Designing an antibody Fv against a DUF3151 protein

The target is a DUF3151 domain-containing protein from Actinomycetes.

Target sequence: MEKKDLLAPPPVKLPEEPDLTAATPEDAAIAHPASPTVWAELAELALERHDAPTVAYAYARTGYHRGLDMLRKNGWKGWGPVPFSHEPNRGVLRAIAALAKAAHLIGEEDEYERLTTMLVDADPSVAEELLR

Starting Fv, with VH and VL each numbered sequentially: VH: QVQLEQSGAEVKKPGSSVKVSCKASGPDATEHWISWVRQAPGQGLEWMGRIFPSVSYANYAQKFQGRVTFTADKSTATSYMELRSLKSEDTAVYYCARDSNGGGPGVLAVWGLGTTVTVSS VL: DIVMTQSPLSLPVIPGEPASISCRSSQSVLTDYGFNMLDWYLQKPGQSPQLLIYLASDRFSGVPDRFSGSGSGTDFTLTISRVEAEDVGVYYCLQHLGHSAYTFGGGTKLEIK

Modelled complex:
């Protein structure tokens, strides 16, 4: 059997996001609710502050779904490379990682494993760093 | 082209452990999932789990959780499957297989030749 | 775990005639992105398994076009339009939905009459 034609799919490269600058992270999310980056930042901040884990979870879940919507629209089939080195991809990878951490904190261990696996599949080189 | 070379046959006593190796060759040898699949004599195929060798991240099938450990040596592109507390029903051929990722996770396009493990008293 | 049920268990065939093998899953293996996470493998006597069909219907490179896969969700079929002597062996379906519970069907042994 010839095995070459199952090469990894081409890396997904998301388009540039608009300028997300705002007075507060909450203001950025209000202005750009479709951005996975603004929700990832809210989730990361909630984790850093040790806010209730469900707050981080809700923000991360929002960024996750916004990011997956963008990935799908840009050729992602549910697997394959999403390089962190491509700046516009960072929001969705950060959201996936934040959601994994929040899932772990609330004891949702199967979801934590699912999201960690997704991150390793997308970009193994940054998975450990983004998860801590 | 990717090839998977497995270690030789093993004969083990009940209660002991076995560690089977799987050396990958070719480009990006450590940047693909490696699955472990076993086949008892005259029986079907059974997936045990997988590892991503470059970062040593593993998923385990529930049946084997706690009894099997996957490890990898990135410098030699070699993955290992260690099965502990062996029983006679663990007698099987153990395969490693590479997920090619182009057809999705779990598409096992490249297989090793298998390692026979016999567990007998 | 998703249970995969293959039928028939044994399939004697006259060379040149068609063959069909069924695989049914206890749950849908269709992803939210529209992909059926279902593959078909052939294990010839004394050999490792080899990939034939992936994602229900995509033929792996080098596999003869007499092999085709069809179905969606829970019911899948592998069809061989004209069986050849080299097609002898055991056929397995594999579902690989998710990350930690891949399951094979029990196998179908294809034999030449």
């Amino acid at each position: 059997m010839e095995k070459k034609d199952l090469l990894a799919p081409p890396p997904v490269k998301l388009p540039e996001e608009p300028d997300l600058t705002a007075a507060t992270p909450e203001d950025a999310a209000i202005a750009h609710p479709a951005s996975p980056t603004v929700w990832a930042e809210l989730a990361e901040l909630a984790l850093e502050r040790h806010d209730a884990p469900t707050v981080a979870y809700a923000y991360a879940r929002t960024g996750y779904h916004r990011g997956l919507d963008m990935l799908r629209k840009n050729g992602w089939k549910g697997w394959g490379p999403v390089p962190f080195s491509h700046e516009p991809n960072r929001g969705v990878l950060r959201a996936i990682a934040a959601l994994a951490k929040a899932a772990h904190l609330i004891g949702e261990e199967d979801e934590y494993e699912r999201l960690t696996t997704m991150l390793v599949d997308a970009d193994p080189s940054v998975a450990e760093e983004l998860l801590r | 082209q990717v090839q998977l070379e497995q270690s030789g046959a093993e004969v083990k006593k009940p209660g002991s452990s076995v560690k089977v190796s799987c050396k990958a060759s070719g480009p990006d040898a450590t940047e693909h999932w490696i699955s472990w699949v076993r086949q008892a004599p005259g029986q079907g195929l059974e997936w045990m789990g997988r590892i991503f060798p470059s970062v040593s991240y593993a998923n385990y099938a529930q049946k084997f959780q706690g009894r099997v450990t996957f490890t990898a040596d990135k410098s030699t592109a070699t993955s290992y499957m260690e099965l502990r507390s062996l029983k006679s029903e663990d007698t099987a051929v153990y395969y490693c297989a590479r997920d090619s990722n182009g057809g999705g996770p779990g598409v096992l396009a490249v297989w090793g030749l298998g390692t026979t493990v016999t567990v007998s008293s | 775990d998703i249970v995969m049920t293959q039928s028939p268990l044994s399939l004697p065939v006259i060379p040149g005639e068609p063959a069909s093998i069924s695989c049914r899953s206890s749950q849908s293996v269709l992803t939210d992105y529209g992909f059926n996470m279902l593959d078909w493998y052939l294990q010839k006597p004394g050999q490792s398994p080899q990939l034939l069909i992936y994602l229900a219907s995509d033929r792996f490179s080098g596999v003869p076009d007499r092999f085709s896969g069809s179905g969606s969700g829970t019911d899948f079929t592998l069809t061989i339009s004209r069986v050849e002597a080299e097609d002898v062996g055991v056929y397995y379906c594999l579902q690989h939905l998710g990350h930690s519970a891949y399951t094979f069907g029990g196998g179908t042994k294809l034999e030449i009459k």

All structures and outcomes here are computed rather than measured, so real binding may differ.

Step 1 is VL Phe60Thr in CDR-L2, where the phenylalanine rests against target Leu6. Compared with the starting design, our first baseline, the variant shows a predicted loss of affinity. Threonine finds no lasting contact, the binder shifts, and VH Asn59 loses its hydrogen bond to target Glu113. A small polar side chain probably cannot cover the leucine as a ring does. The substitution is dropped.

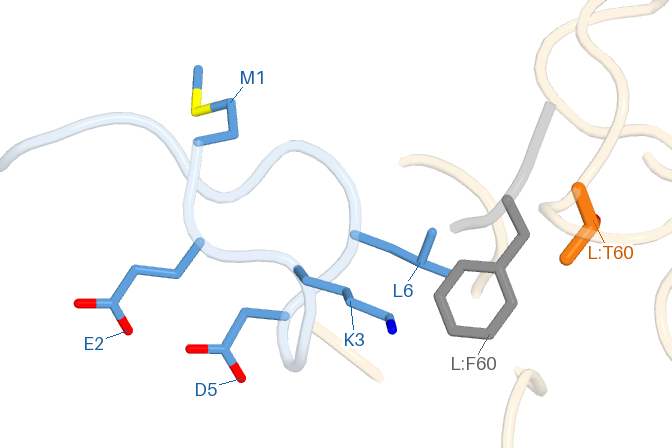
VL Phe60Thr near target Asp5 and Leu6, with the old side chain in gray, the new one in orange and target residues in blue. The close-ups each come from a single predicted structure, whose polar contacts are dashed; the text goes by what most predictions agree on, which may be fewer bonds.

Step 2 combines VH Trp33Met, VL Tyr54Ile and VL His99Tyr. The CDR-H1 tryptophan lies on target Thr117 and Val120, the framework tyrosine on target Leu6, and the CDR-L3 histidine on target Glu113, Arg114 and Thr117. If tested, this trio should come out far behind the baseline. The binder cannot be placed reliably, so there are no new contacts to interpret. Losing two aromatic side chains may be costly, but no single substitution can be blamed, and none is kept.

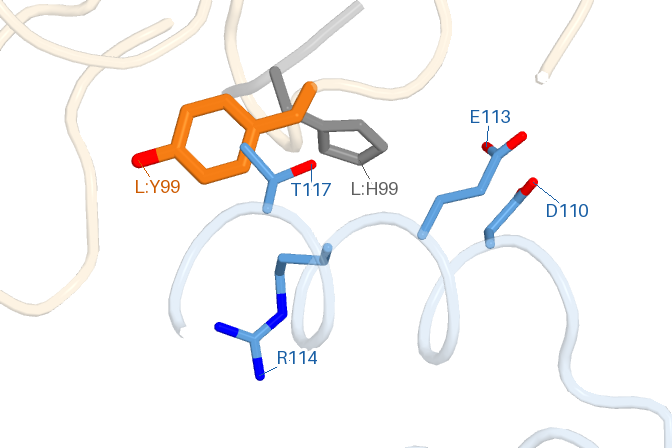
VL His99Tyr beside target Asp110, Glu113, Arg114 and Thr117.

Step 3, VH Phe52Trp, enlarges a CDR-H2 ring that touches target Val120 and Pro124. The complex is predicted to be much looser than with the baseline. No dependable binding position emerges, so contacts cannot explain the result, though the indole may simply be too bulky here. Phenylalanine stays.

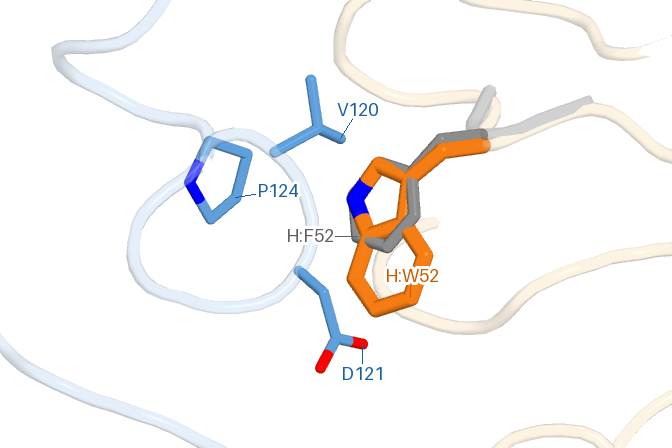
VH Phe52Trp laid onto the earlier design's pose, with target Val120, Asp121 and Pro124.

Step 4 is VL Phe35Glu in CDR-L1, where the ring sits against target Lys77 and Trp79. Relative to the baseline, the variant shows a large loss of predicted affinity. Glutamate only grazes the lysine. VH Arg50 picks up a hydrogen bond to target Thr117, but VH Asn101 loses its backbone hydrogen bond to target Trp79. This target loop seems to need a broad nonpolar partner more than an opposite charge, and the baseline stands.

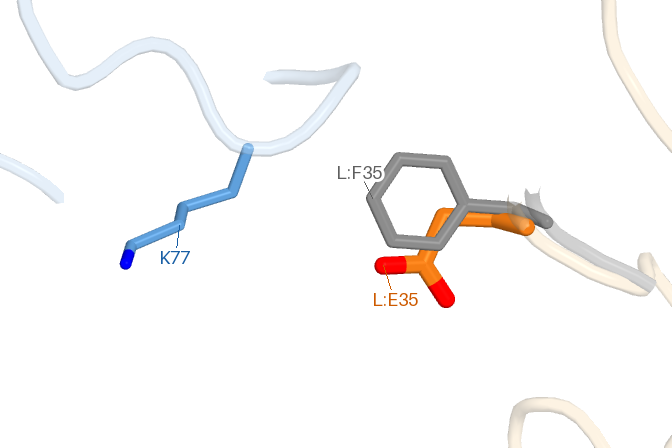
VL Phe35Glu near target Lys77, with the old binder laid onto the new pose.

Step 5, VL Ser61Leu, replaces a CDR-L2 serine that just brushes target Asp5. In a test, it should come out about level with the baseline. Leucine leans on target Lys4, and VH Arg98 gains a salt bridge to target Asp5. The contacts do not explain why these additions bring no clear benefit. Serine is retained.

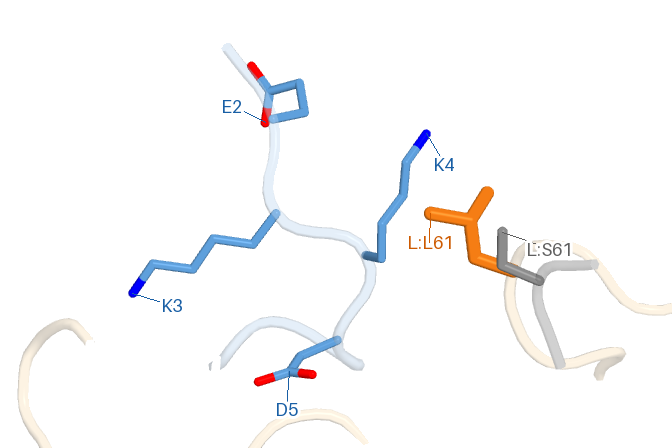
VL Ser61Leu alongside target Glu2, Lys3, Lys4 and Asp5.

Step 6 is VH Asn59Ser in CDR-H2, where the amide hydrogen-bonds to target Glu113 and Thr117, one helical turn apart. The modelled complex is likely far looser than the baseline's. Serine holds neither partner, the binder moves, and VH Ser100 and VL Tyr54 both come off target Leu6. Serine is probably too short to bridge the turn, so asparagine stays.

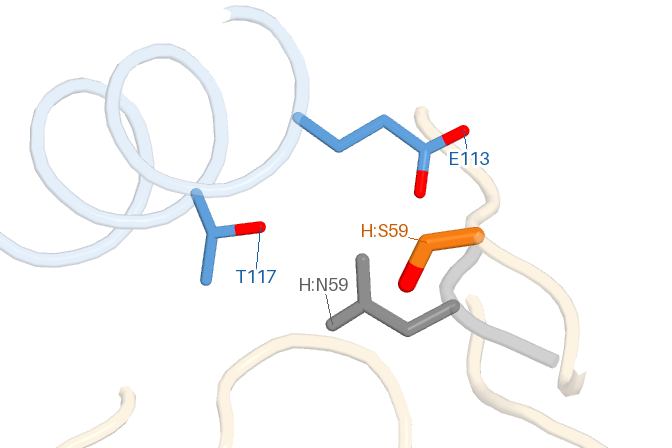
VH Asn59Ser with target Glu113 and Thr117.

Step 7, VL His99Asp, changes the CDR-L3 ring lying across target Glu113, Arg114 and Thr117. Against the baseline, this binder shows a computed drop in affinity. Aspartate makes only glancing contact with the arginine. It likely offers too little surface, and nearby target acids may repel it. It is not carried forward.

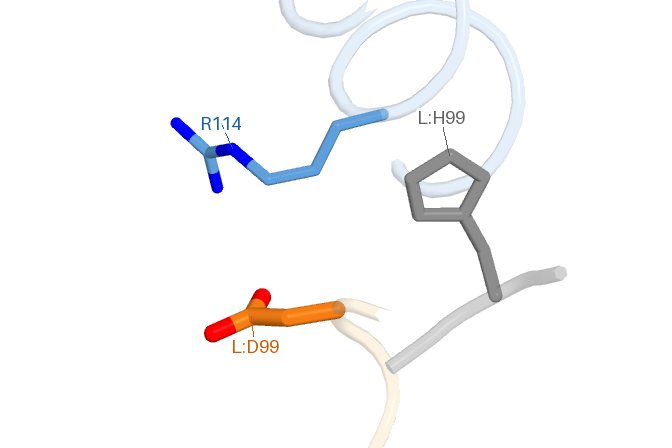
VL His99Asp near target Arg114, with the old binder laid onto the new pose.

Step 8 is VH Tyr57His in CDR-H2. The tyrosine covers target Thr116, Thr117 and Val120 and hydrogen-bonds to Thr117. If tested, the variant should come out ahead of the baseline. Histidine keeps the same contacts while the binder resettles. VH Val55 reaches target Val120, VH Val107 meets target Leu7 and VL Phe35 meets target Leu6, although other contacts with Leu6 and a backbone hydrogen bond to target Trp79 are lost. The smaller ring may allow a better overall fit. This design becomes the baseline.

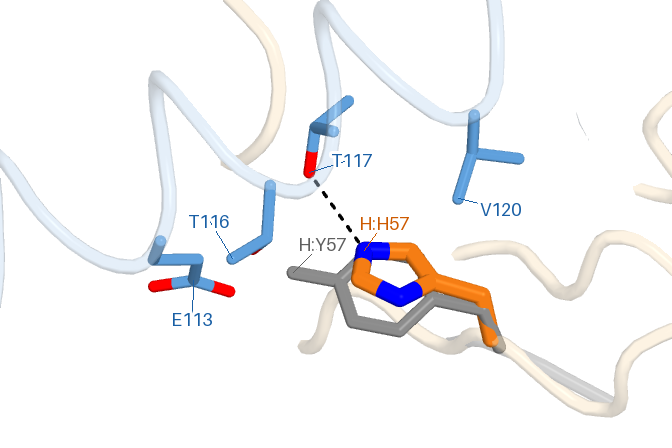
VH Tyr57His with target Glu113, Thr116, Thr117 and Val120.

Step 9 combines VH Val55Met in CDR-H2 with VH Gly102Tyr and VH Gly104Arg in CDR-H3. The valine touches target Val120 and Pro124, the first glycine skims target Gly80, Pro81 and Asp121, and the second skims target Trp79. The complex is expected to be looser than with the baseline. Methionine reaches target Val120, Ala127 and Glu128. Tyrosine lies against target Gly80, Pro81 and Pro124, with a backbone-to-backbone hydrogen bond to Gly80, while arginine makes only faint contacts. The binder shifts, taking VL Leu55 off target Leu6 and Trp79 and VH Val107 off target Leu7. The combined bulk may disrupt more than it adds, and all three are dropped.

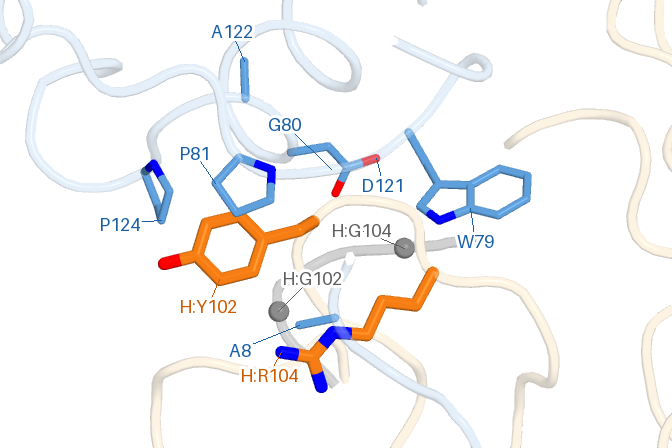
VH Gly102Tyr and VH Gly104Arg near target Trp79, Gly80, Pro81 and Pro124, with the old binder laid onto the new pose.

Step 10 brings together VH Trp33Gln, VH Ser54Ile and VL Leu55Lys. The tryptophan covers target Thr117 and Val120, the CDR-H2 serine hardly reaches target Pro124, and the CDR-L2 leucine contacts target Leu6 and Trp79. Compared with the baseline, predicted affinity falls sharply. The binder's placement is too uncertain to read contacts from. Putting polar side chains at two hydrophobic contacts is a plausible cause, but the three effects cannot be separated. The baseline is unchanged.

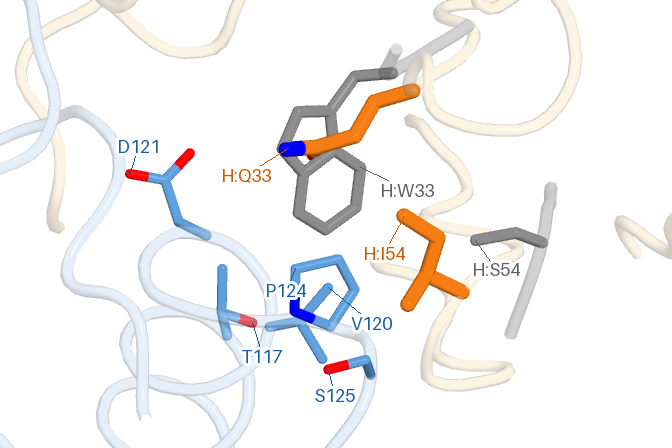
VH Trp33Gln and VH Ser54Ile laid onto the earlier design's pose, near target Thr117, Val120 and Pro124.

Step 11 is VL Ser100Lys, at a CDR-L3 position with no consistent target contact. Put to the test, it should finish ahead of the baseline. Lysine forms salt bridges with target Asp110 and Glu113 and rests along the glutamate. Its length and positive charge appear to suit this acidic patch of helix, and it joins the baseline.

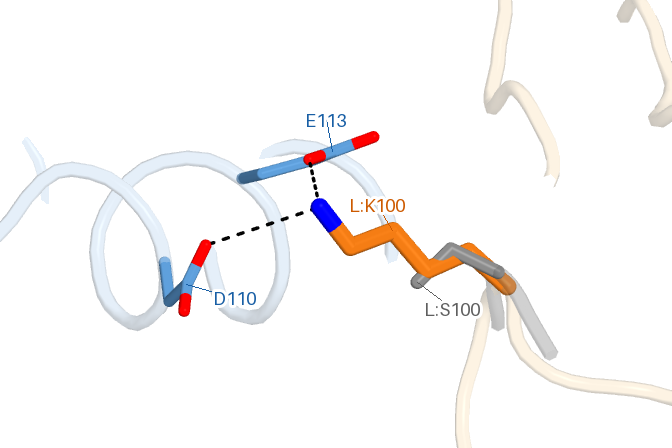
VL Ser100Lys with target Asp110 and Glu113.

Step 12 combines VH Asp28Asn in CDR-H1, VH Gly106Lys in CDR-H3 and VL His99Tyr. Neither VH residue steadily touches the target, while the histidine lies on target Glu113, Arg114 and Thr117. The predicted complex is likely tighter than the baseline's. Asparagine remains out of contact, but lysine forms a salt bridge with target Asp5 and hydrogen-bonds to its backbone. Tyrosine keeps the histidine's packing and adds hydrogen bonds to target Glu113 and the backbone of target Asp110. Either set of contacts could contribute, and all three substitutions enter the baseline. Since VL His99Tyr also appears in step 2, that loss more plausibly reflects its companions or the different background.

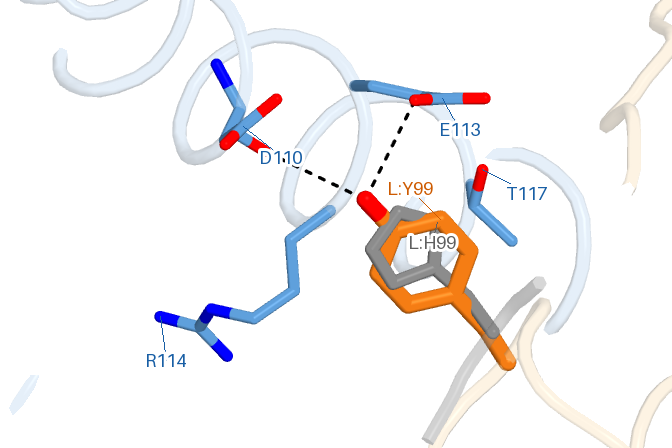
VL His99Tyr among target Asp110, Glu113, Arg114 and Thr117.

Step 13 is VH Trp33His alone. In this baseline the tryptophan covers target Thr117 and Val120 and also hydrogen-bonds to target Asp121. The variant shows a large loss of computed affinity relative to the baseline. Histidine scarcely reaches the aspartate. The hydrogen bond from VH His57 moves from target Thr117 to Thr116, and VL Tyr99 loses its bond to target Glu113. The full indole seems necessary to span this part of the helix, in line with steps 2 and 10. Tryptophan stays.

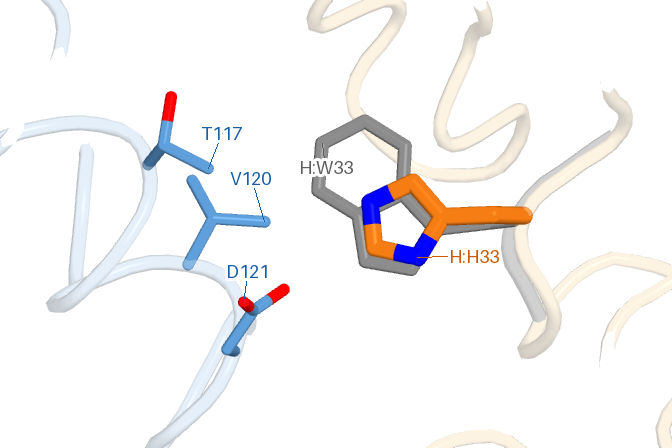
VH Trp33His with target Thr117, Val120 and Asp121.

Step 14, VL Tyr99Phe, removes the hydroxyl from the residue that hydrogen-bonds to target Asp110 and Glu113. If tested, it should be roughly level with the baseline. Those bonds disappear, as does a contact between VL Met37 and target Trp79, but the ring still covers target Glu113, Arg114 and Thr117. Packing therefore seems to matter more here than hydrogen bonding. The baseline keeps tyrosine.

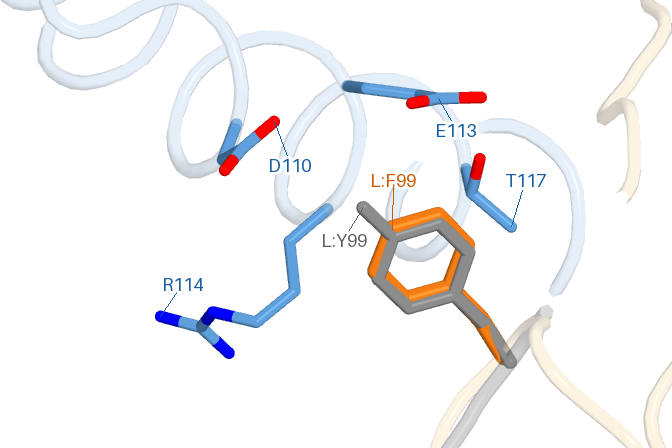
VL Tyr99Phe beside target Asp110, Glu113, Arg114 and Thr117.

Step 15, VL Phe60Tyr, adds a hydroxyl to the CDR-L2 ring that now touches target Asp5 and Leu6. The complex is predicted to be about as tight as with the baseline. Tyrosine stays against the aspartate but leaves the leucine, while VL Ser61 gains contact with target Glu2. Together with step 1, this suggests that having a ring here matters more than the leucine contact itself. Phenylalanine is retained.

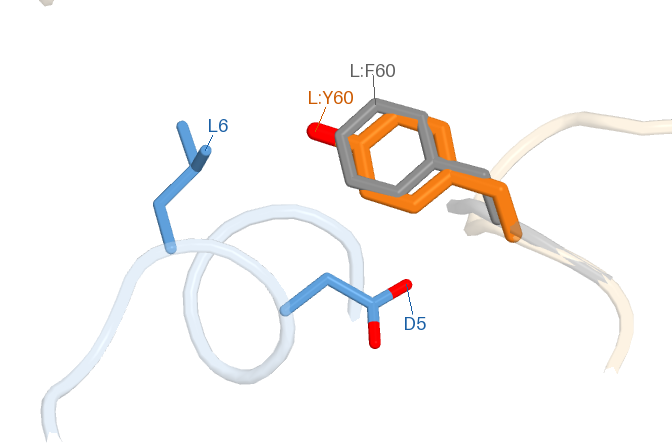
VL Phe60Tyr with target Asp5 and Leu6.

The best design is the one from step 12, which is predicted to bind far better than the start. It carries VH Asp28Asn, VH Tyr57His, VH Gly106Lys, VL His99Tyr and VL Ser100Lys.

Final sequence: VH: QVQLEQSGAEVKKPGSSVKVSCKASGPNATEHWISWVRQAPGQGLEWMGRIFPSVSHANYAQKFQGRVTFTADKSTATSYMELRSLKSEDTAVYYCARDSNGGGPKVLAVWGLGTTVTVSS VL: DIVMTQSPLSLPVIPGEPASISCRSSQSVLTDYGFNMLDWYLQKPGQSPQLLIYLASDRFSGVPDRFSGSGSGTDFTLTISRVEAEDVGVYYCLQHLGYKAYTFGGGTKLEIK

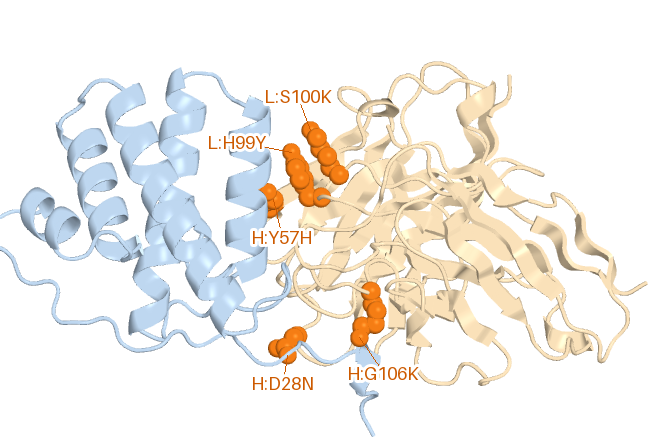
The whole final complex, with the target in pale blue, the binder in pale orange and side chains that differ from the start as orange spheres.

Along the target surface from Asp110 to Pro124, the predictions favor rings of particular sizes: tryptophan at VH 33, phenylalanine over tryptophan at VH 52, histidine over tyrosine at VH 57, and tyrosine or phenylalanine at VL 99. They also favor asparagine at VH 59 to bridge target Glu113 and Thr117, and lysine at VL 100 to meet the acidic patch.

Elsewhere, they favor a nonpolar partner such as VL Phe35 for target Lys77 and Trp79, and an aromatic ring at VL 60 near target Asp5 and Leu6. Lysine at VH 106 pairs with target Asp5, although its own contribution is never isolated. The predictions argue against swapping contact rings for acids or small polar residues, shortening VH Asn59, or adding bulk at VH 55, 102 and 104 all at once.